Student: The target is a DinB family protein from Flavobacterium sp.

Target sequence: MSQNFLITTSLRNWEEQNKRLLNLVDYLSDEQLKSEIAPTKNTGIYLLGHLAAINYGMIVLFGLAENPQPQLDTIFLFNADKAITHNYKVSNLREVLTQSIKDLGEKLKLLTDLDWLDRHNNISVEEFKTQPHRNKINVLVNRTLHLSYHLGQLSLLKK

Starting binder: MPEEDLSPAERYFRRMRQARARRRAVRRGTGTPEDRRLVGPGVRDSEIDDAFDALDDSPDADQ

A model of the two together, with the target as the first chain:
Amino acid sequence: MSQNFLITTSLRNWEEQNKRLLNLVDYLSDEQLKSEIAPTKNTGIYLLGHLAAINYGMIVLFGLAENPQPQLDTIFLFNADKAITHNYKVSNLREVLTQSIKDLGEKLKLLTDLDWLDRHNNISVEEFKTQPHRNKINVLVNRTLHLSYHLGQLSLLKK
Amino acid sequence: MPEEDLSPAERYFRRMRQARARRRAVRRGTGTPEDRRLVGPGVRDSEIDDAFDALDDSPDADQ
């Protein structure tokens, strides 16, 4: 257990927002999740895959493992909704999202307090010397903000 | 540099940069037809996603 209060608060926030996300996704029907959050905007199914891809991207960014499902990036991260043909059903993406949260959560437990303050893998040692805020805890906070943004979008499907 | 010479992490970051550059090109009206297909009709909304990326990787894209 981390003794740095900022780290533990940040992890608690990440965990709480994921609980809210999973509760909302459980509440939404398959039909609601197939719908666009607003005309011409992303569907629920795209956002589920998108958030799963982001979770696995954090594992890569932190140097903790290779991405176990790199196909999610092409379909739900690098390209827009519907641009890439795929066969995922809503039930598949519910499971993928839940598993990605579990997998990331387990990997995050491997980080020590010092690891959290170290650079992430997309910044060099040289760059980090002049940009010391670009550490793993900064990534966690930014991804929690991103998660919360999409949680708000998904809540529009409750109609 | 050929993609097979990159580590899995380097390939991931390269593809992220390519996706971001594609979105930027479409926003500026300089994207190819394929770029526009891959970015889709919500290019204005992609500015918000790029802003979240900038919080993580510094404001390098628009400088």

Tutor: All structures here are predicted, and every shift in binding is computed from them rather than measured.

Student: Is R17H/L38Y harmful or helpful to the starting binder?

Tutor: Very harmful, the prediction suggests. In the parent, binder R17 only grazes target N122, while L38 rests against target N79 and shares a backbone hydrogen bond with A80. The variant cannot be placed reliably on the target. A bulky ring may disturb that backbone pairing, but either change could be responsible, and neither is kept.

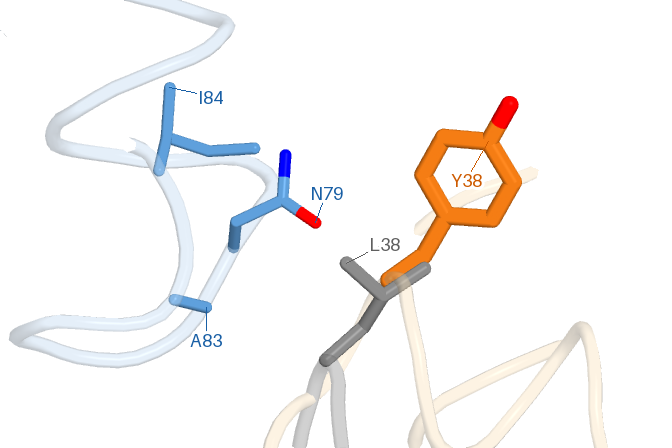
L38Y near target N79, A83 and I84, with the old side chain gray, the new one orange and the target's residues blue. The close-ups each come from a single predicted structure, whose polar contacts are dashed; the description keeps to bonds found in a majority of the models.

Student: How should D49W rank against the parent?

Tutor: Level with it in predicted binding. Binder D49, in helix 3, lightly touches target H146, Y149 and H150, and tryptophan merely brushes H50. The large ring apparently finds no snug place among these residues, so the parent stays.

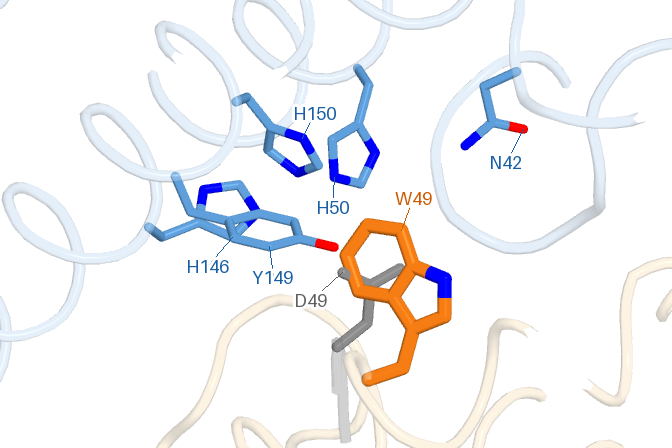
D49W with target N42, H50, H146, Y149 and H150.

Student: If R44G were adopted, would it be worth keeping?

Tutor: Not especially; computed binding hardly changes. Neither residue at this helix 3 position has a lasting contact with the target. Binder D49 and D56 gain hydrogen bonds to target H146 and H120, without evident benefit, and the change is dropped.

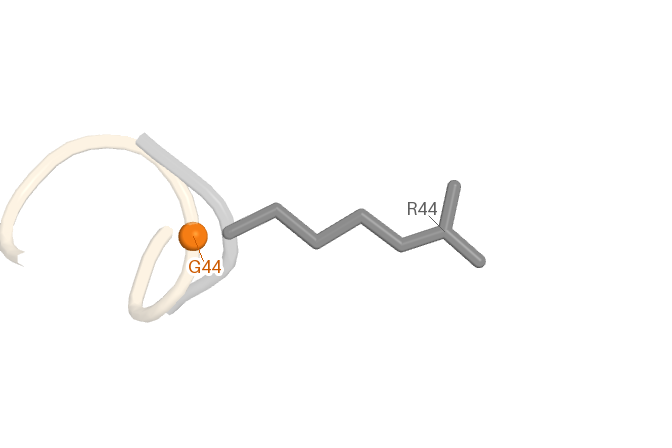
R44G, with no target residue close enough to be drawn.

Student: Would M16R/D56E help or hurt the interaction?

Tutor: Neither, really, as modelled. In binder helix 1, M16 lies against target L77 and F78. Arginine keeps only F78 and brings a positive charge near target R143. In helix 3, glutamate turns D56's glancing contacts into a salt bridge with R143, packing against V139 and hydrogen bonds to N122 and N142. Gains and costs may cancel, or both may be small. The parent stays.

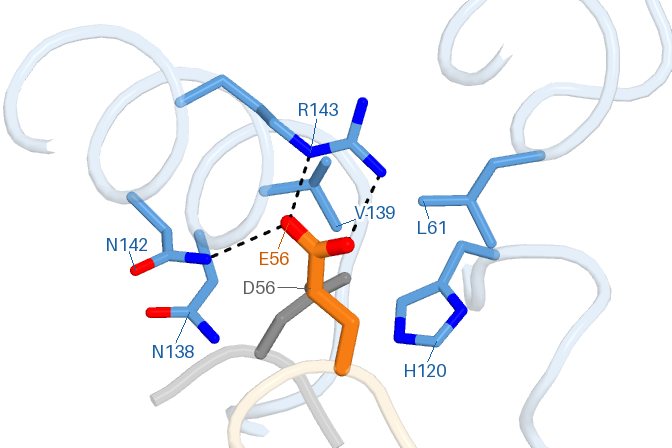
D56E with target L61, H120, N138, V139, N142 and R143.

Student: If we introduced R15E, should we expect the binder to improve?

Tutor: No, expect no meaningful change. Binder position 15, in helix 1, leans on target F78 with either charge, probably through the carbon stretch both side chains share. New contacts from binder Y12 to target L77, and from R22 to F78 and N79, bring no clear advantage. It is not kept.

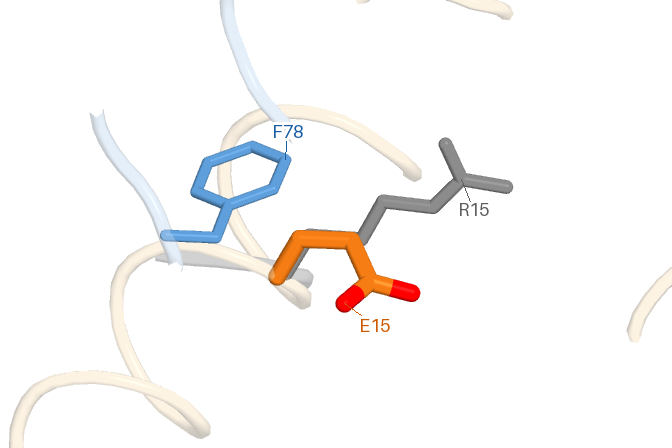
R15E beside target F78.

Student: Is S58D harmful or helpful?

Tutor: Neither, apparently, in the prediction. Binder S58 sits in the loop after helix 3 without a persistent target contact. Aspartate finds no partner either, so the added charge seems to matter little, and serine stays.

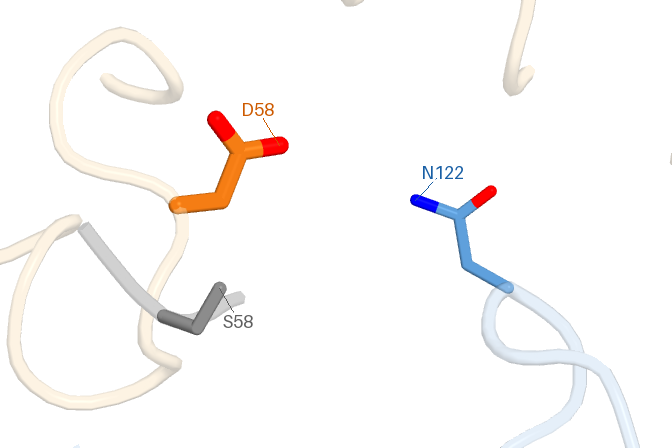
S58D near target N122, with the old binder laid onto the new pose.

Student: Where should D56T rank relative to the parent?

Tutor: Above it in predicted binding. Binder D56 only skims the surrounding target residues. Threonine nestles against N138 and N142, hydrogen-bonds to R143 and bonds through its backbone to H120. Its methyl and hydroxyl plausibly suit a site offering both close packing and polar partners. Elsewhere, binder D49 gains hydrogen bonds to target H50 and H146, and Y12 reaches L77. This becomes the parent.

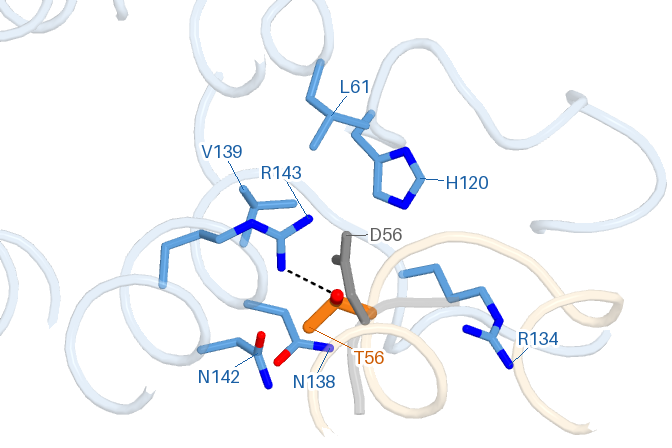
D56T with target L61, H120, R134, N138, V139, N142 and R143.

Student: Would F13L be worth keeping?

Tutor: No, computed binding declines with it. From binder helix 1, F13 covers target V60, L61, N121 and N122. Leucine retains the asparagines but loses both hydrophobic partners, suggesting that the ring's reach matters. Binder D57 also gives up its links to target H120 and R143, and new hydrogen bonds to N122 apparently do not compensate. F13 stays.

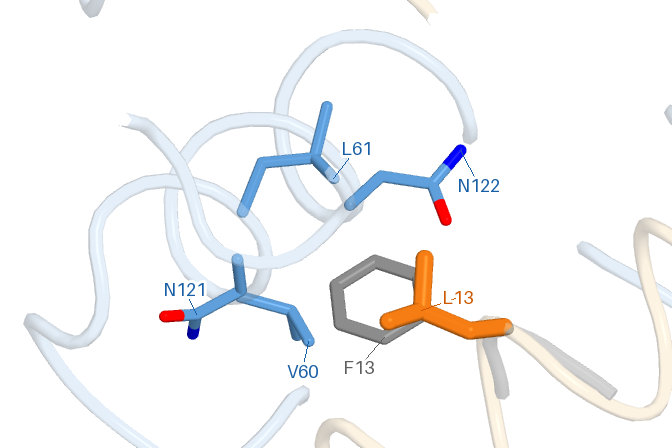
F13L with target V60, L61, N121 and N122.

Student: Does D49G/D57L help or hurt?

Tutor: It is predicted to hurt. In this parent, binder D49 hydrogen-bonds to target H50, H146 and H150, and glycine loses them all. Leucine at binder position 57 keeps the backbone bond to target H120 and settles against it and L61, but sacrifices the salt bridge to R143. Either polar loss could explain the decline, as could glycine loosening helix 3. Both aspartates stay.

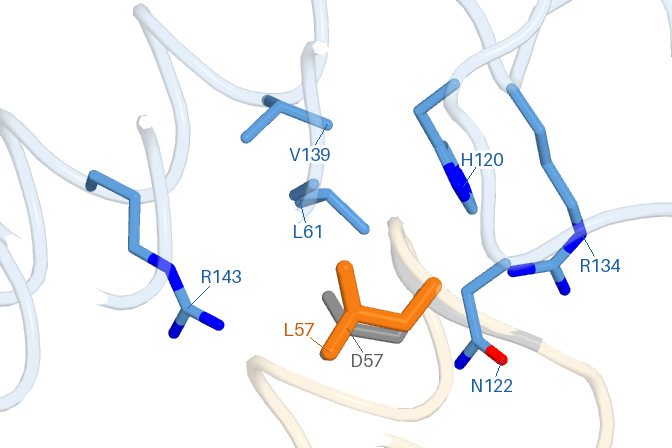
D57L with target L61, H120, N122, R134, V139 and R143.

Student: Should we expect an improvement from A19G?

Tutor: No, expect a decline. The methyl of binder A19 touches target F78, and glycine removes that contact, while binder Y12 slips off target L77. Glycine also favors helices less than alanine does, so the cost may come from both lost packing and a less steady helix 1. We keep the parent.

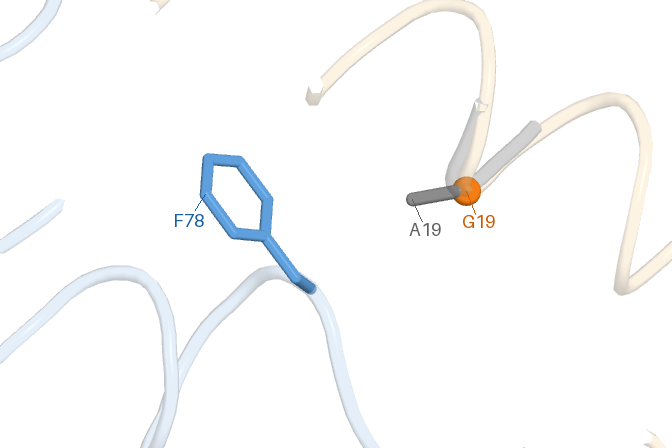
A19G beside target F78.

Student: Is R15L harmful or helpful?

Tutor: Neither, going by the prediction. Leucine rests on target F78 just as arginine does. A more hydrophobic side chain seems to add nothing, perhaps because this position is only partly buried. R15 remains.

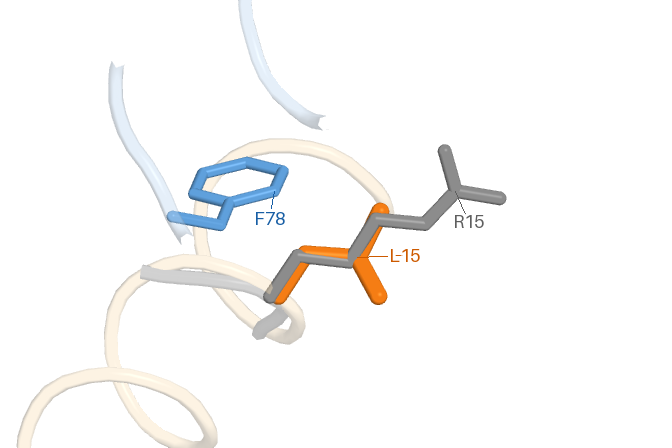
R15L beside target F78.

Student: How should A19V/P59D rank against the parent?

Tutor: Below it in modelled binding. Valine preserves binder position 19's contact with target F78, though its branched shape is less comfortable in a helix. In the binder's tail, P59 skims target I123, E127, Q131 and R134, whereas aspartate grazes only E127, a like charge. Binder D49 and D57 also lose hydrogen bonds to target H50 and H120. The two changes cannot be judged separately, and both are dropped.

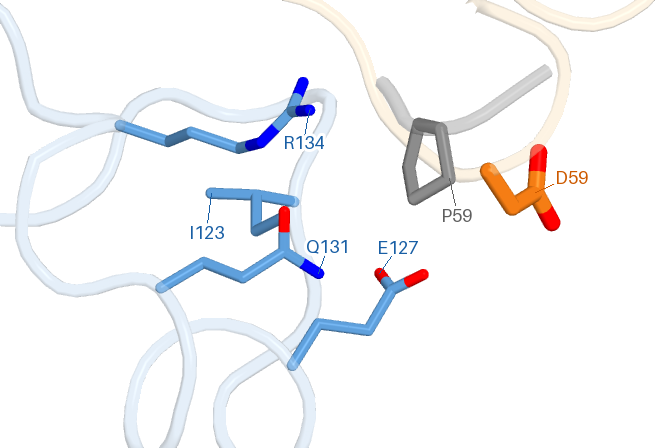
P59D with target I123, E127, Q131 and R134.

Student: If R15M were adopted, would it be worth keeping?

Tutor: Not especially; predicted binding hardly moves. Methionine also meets target F78, and a new contact between binder P59 and target I123 makes no evident difference. With arginine, glutamate, leucine and methionine faring alike, binder position 15 looks tolerant. The parent stays.

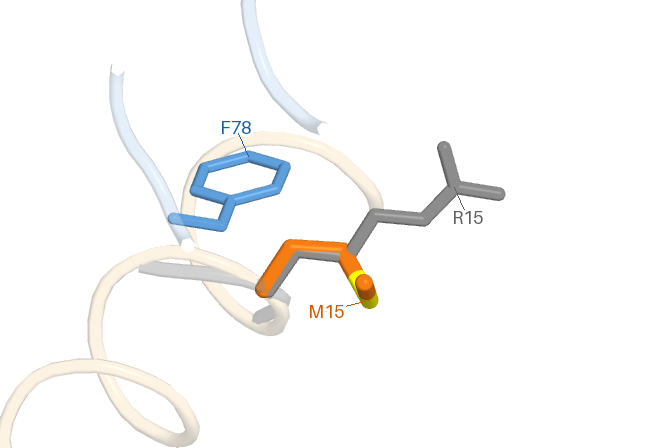
R15M beside target F78.

Student: Would R22Q/L38F help or hurt the interaction?

Tutor: Hurt, and badly, in the prediction. Binder R22 has only slight contact with target F78 and N79, while L38 holds helix 2 against N79 and A80. No dependable bound arrangement emerges for the variant, so it is dropped. Both variants with an aromatic ring at position 38 behave this way, which casts suspicion on the ring, though each carries a second change.

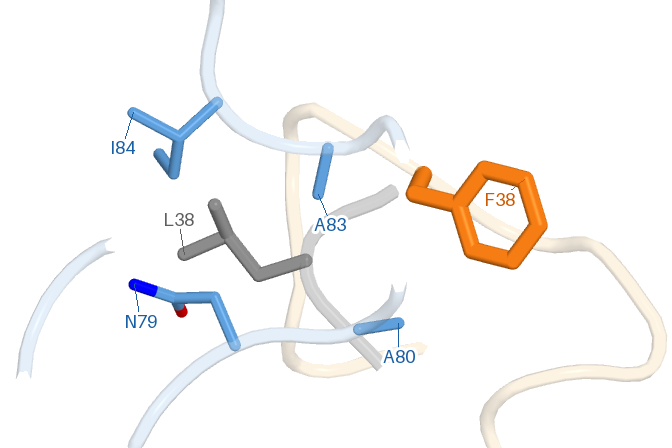
L38F with target N79, A80, A83 and I84, the variant laid onto the earlier design's pose.

Student: If we introduced D45W, should the binder improve?

Tutor: No, a decline is expected. Binder D45, in helix 3, forms a salt bridge with target K41. Tryptophan spreads over K41, Y149 and Q153 but cannot pair with the charge, and binder D49 loses its hydrogen bond to target H150. The polar interactions seem worth more than the added surface, so D45 stays.

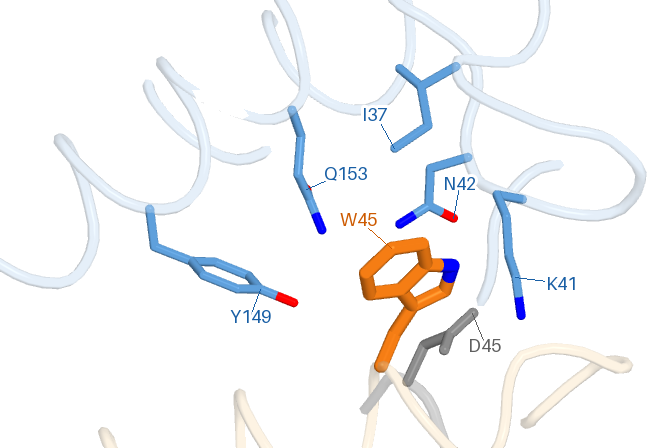
D45W with target I37, K41, N42, Y149 and Q153.

Student: Is M16R/G42N harmful or helpful?

Tutor: Helpful, the prediction suggests. Binder R16 now keeps both of methionine's partners, target L77 and F78, though it still sits near the like charge of R143. In the loop before helix 3, binder G42 has no regular partner, while asparagine hydrogen-bonds to the backbone of target T40. That new bond is a plausible source of the gain, but neither change is tested alone, and the earlier M16R variant has a different companion and parent. Both are carried forward.

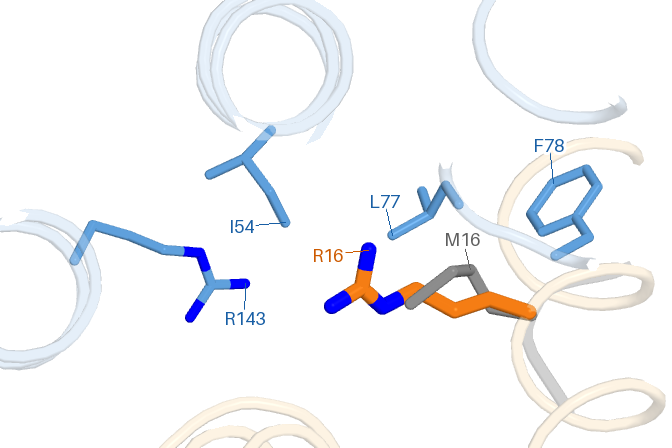
M16R with target I54, L77, F78 and R143.

Student: Which design is best overall?

Tutor: That one, carrying M16R/G42N/D56T. It is predicted to bind far better than the start, with a confidently modelled interface.

Final binder: MPEEDLSPAERYFRRRRQARARRRAVRRGTGTPEDRRLVGPNVRDSEIDDAFDALTDSPDADQ

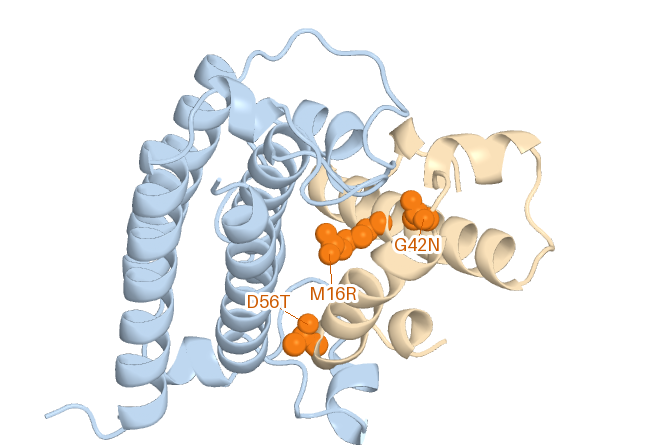
The whole final complex, with the target pale blue, the binder pale orange and the side chains that differ from the start as orange spheres.

Student: What does this target want from a binder?

Tutor: The predictions favor a helix 1 that covers the target's hydrophobic patch around V60, L61, L77 and F78. Binder Y12 and F13 supply the rings, with phenylalanine preferred to leucine at 13. Position 16 lies on L77 and F78 with a long side chain, alanine suits 19, and 15 accepts varied chemistry. In helix 2, leucine at 38, beside target N79 and A80, is the safest choice.

Along helix 3, they favor packing combined with polar pairing. Binder I48 and F52 rest on target Y149, with F52 also meeting L145 and H146, though neither is varied here. Aspartates at 45, 49 and 57 pair with target K41, the histidine cluster and R143 respectively, with the clearest evidence at 45. Threonine at 56 fits between target N138, N142 and R143, and asparagine at 42 may add a foothold on T40.

They argue against glycine at 19, a smaller side chain at 13, trading the salt bridge at 45 for bulk and, less certainly, aromatic rings at 38 or removing the aspartates at 49 and 57 together.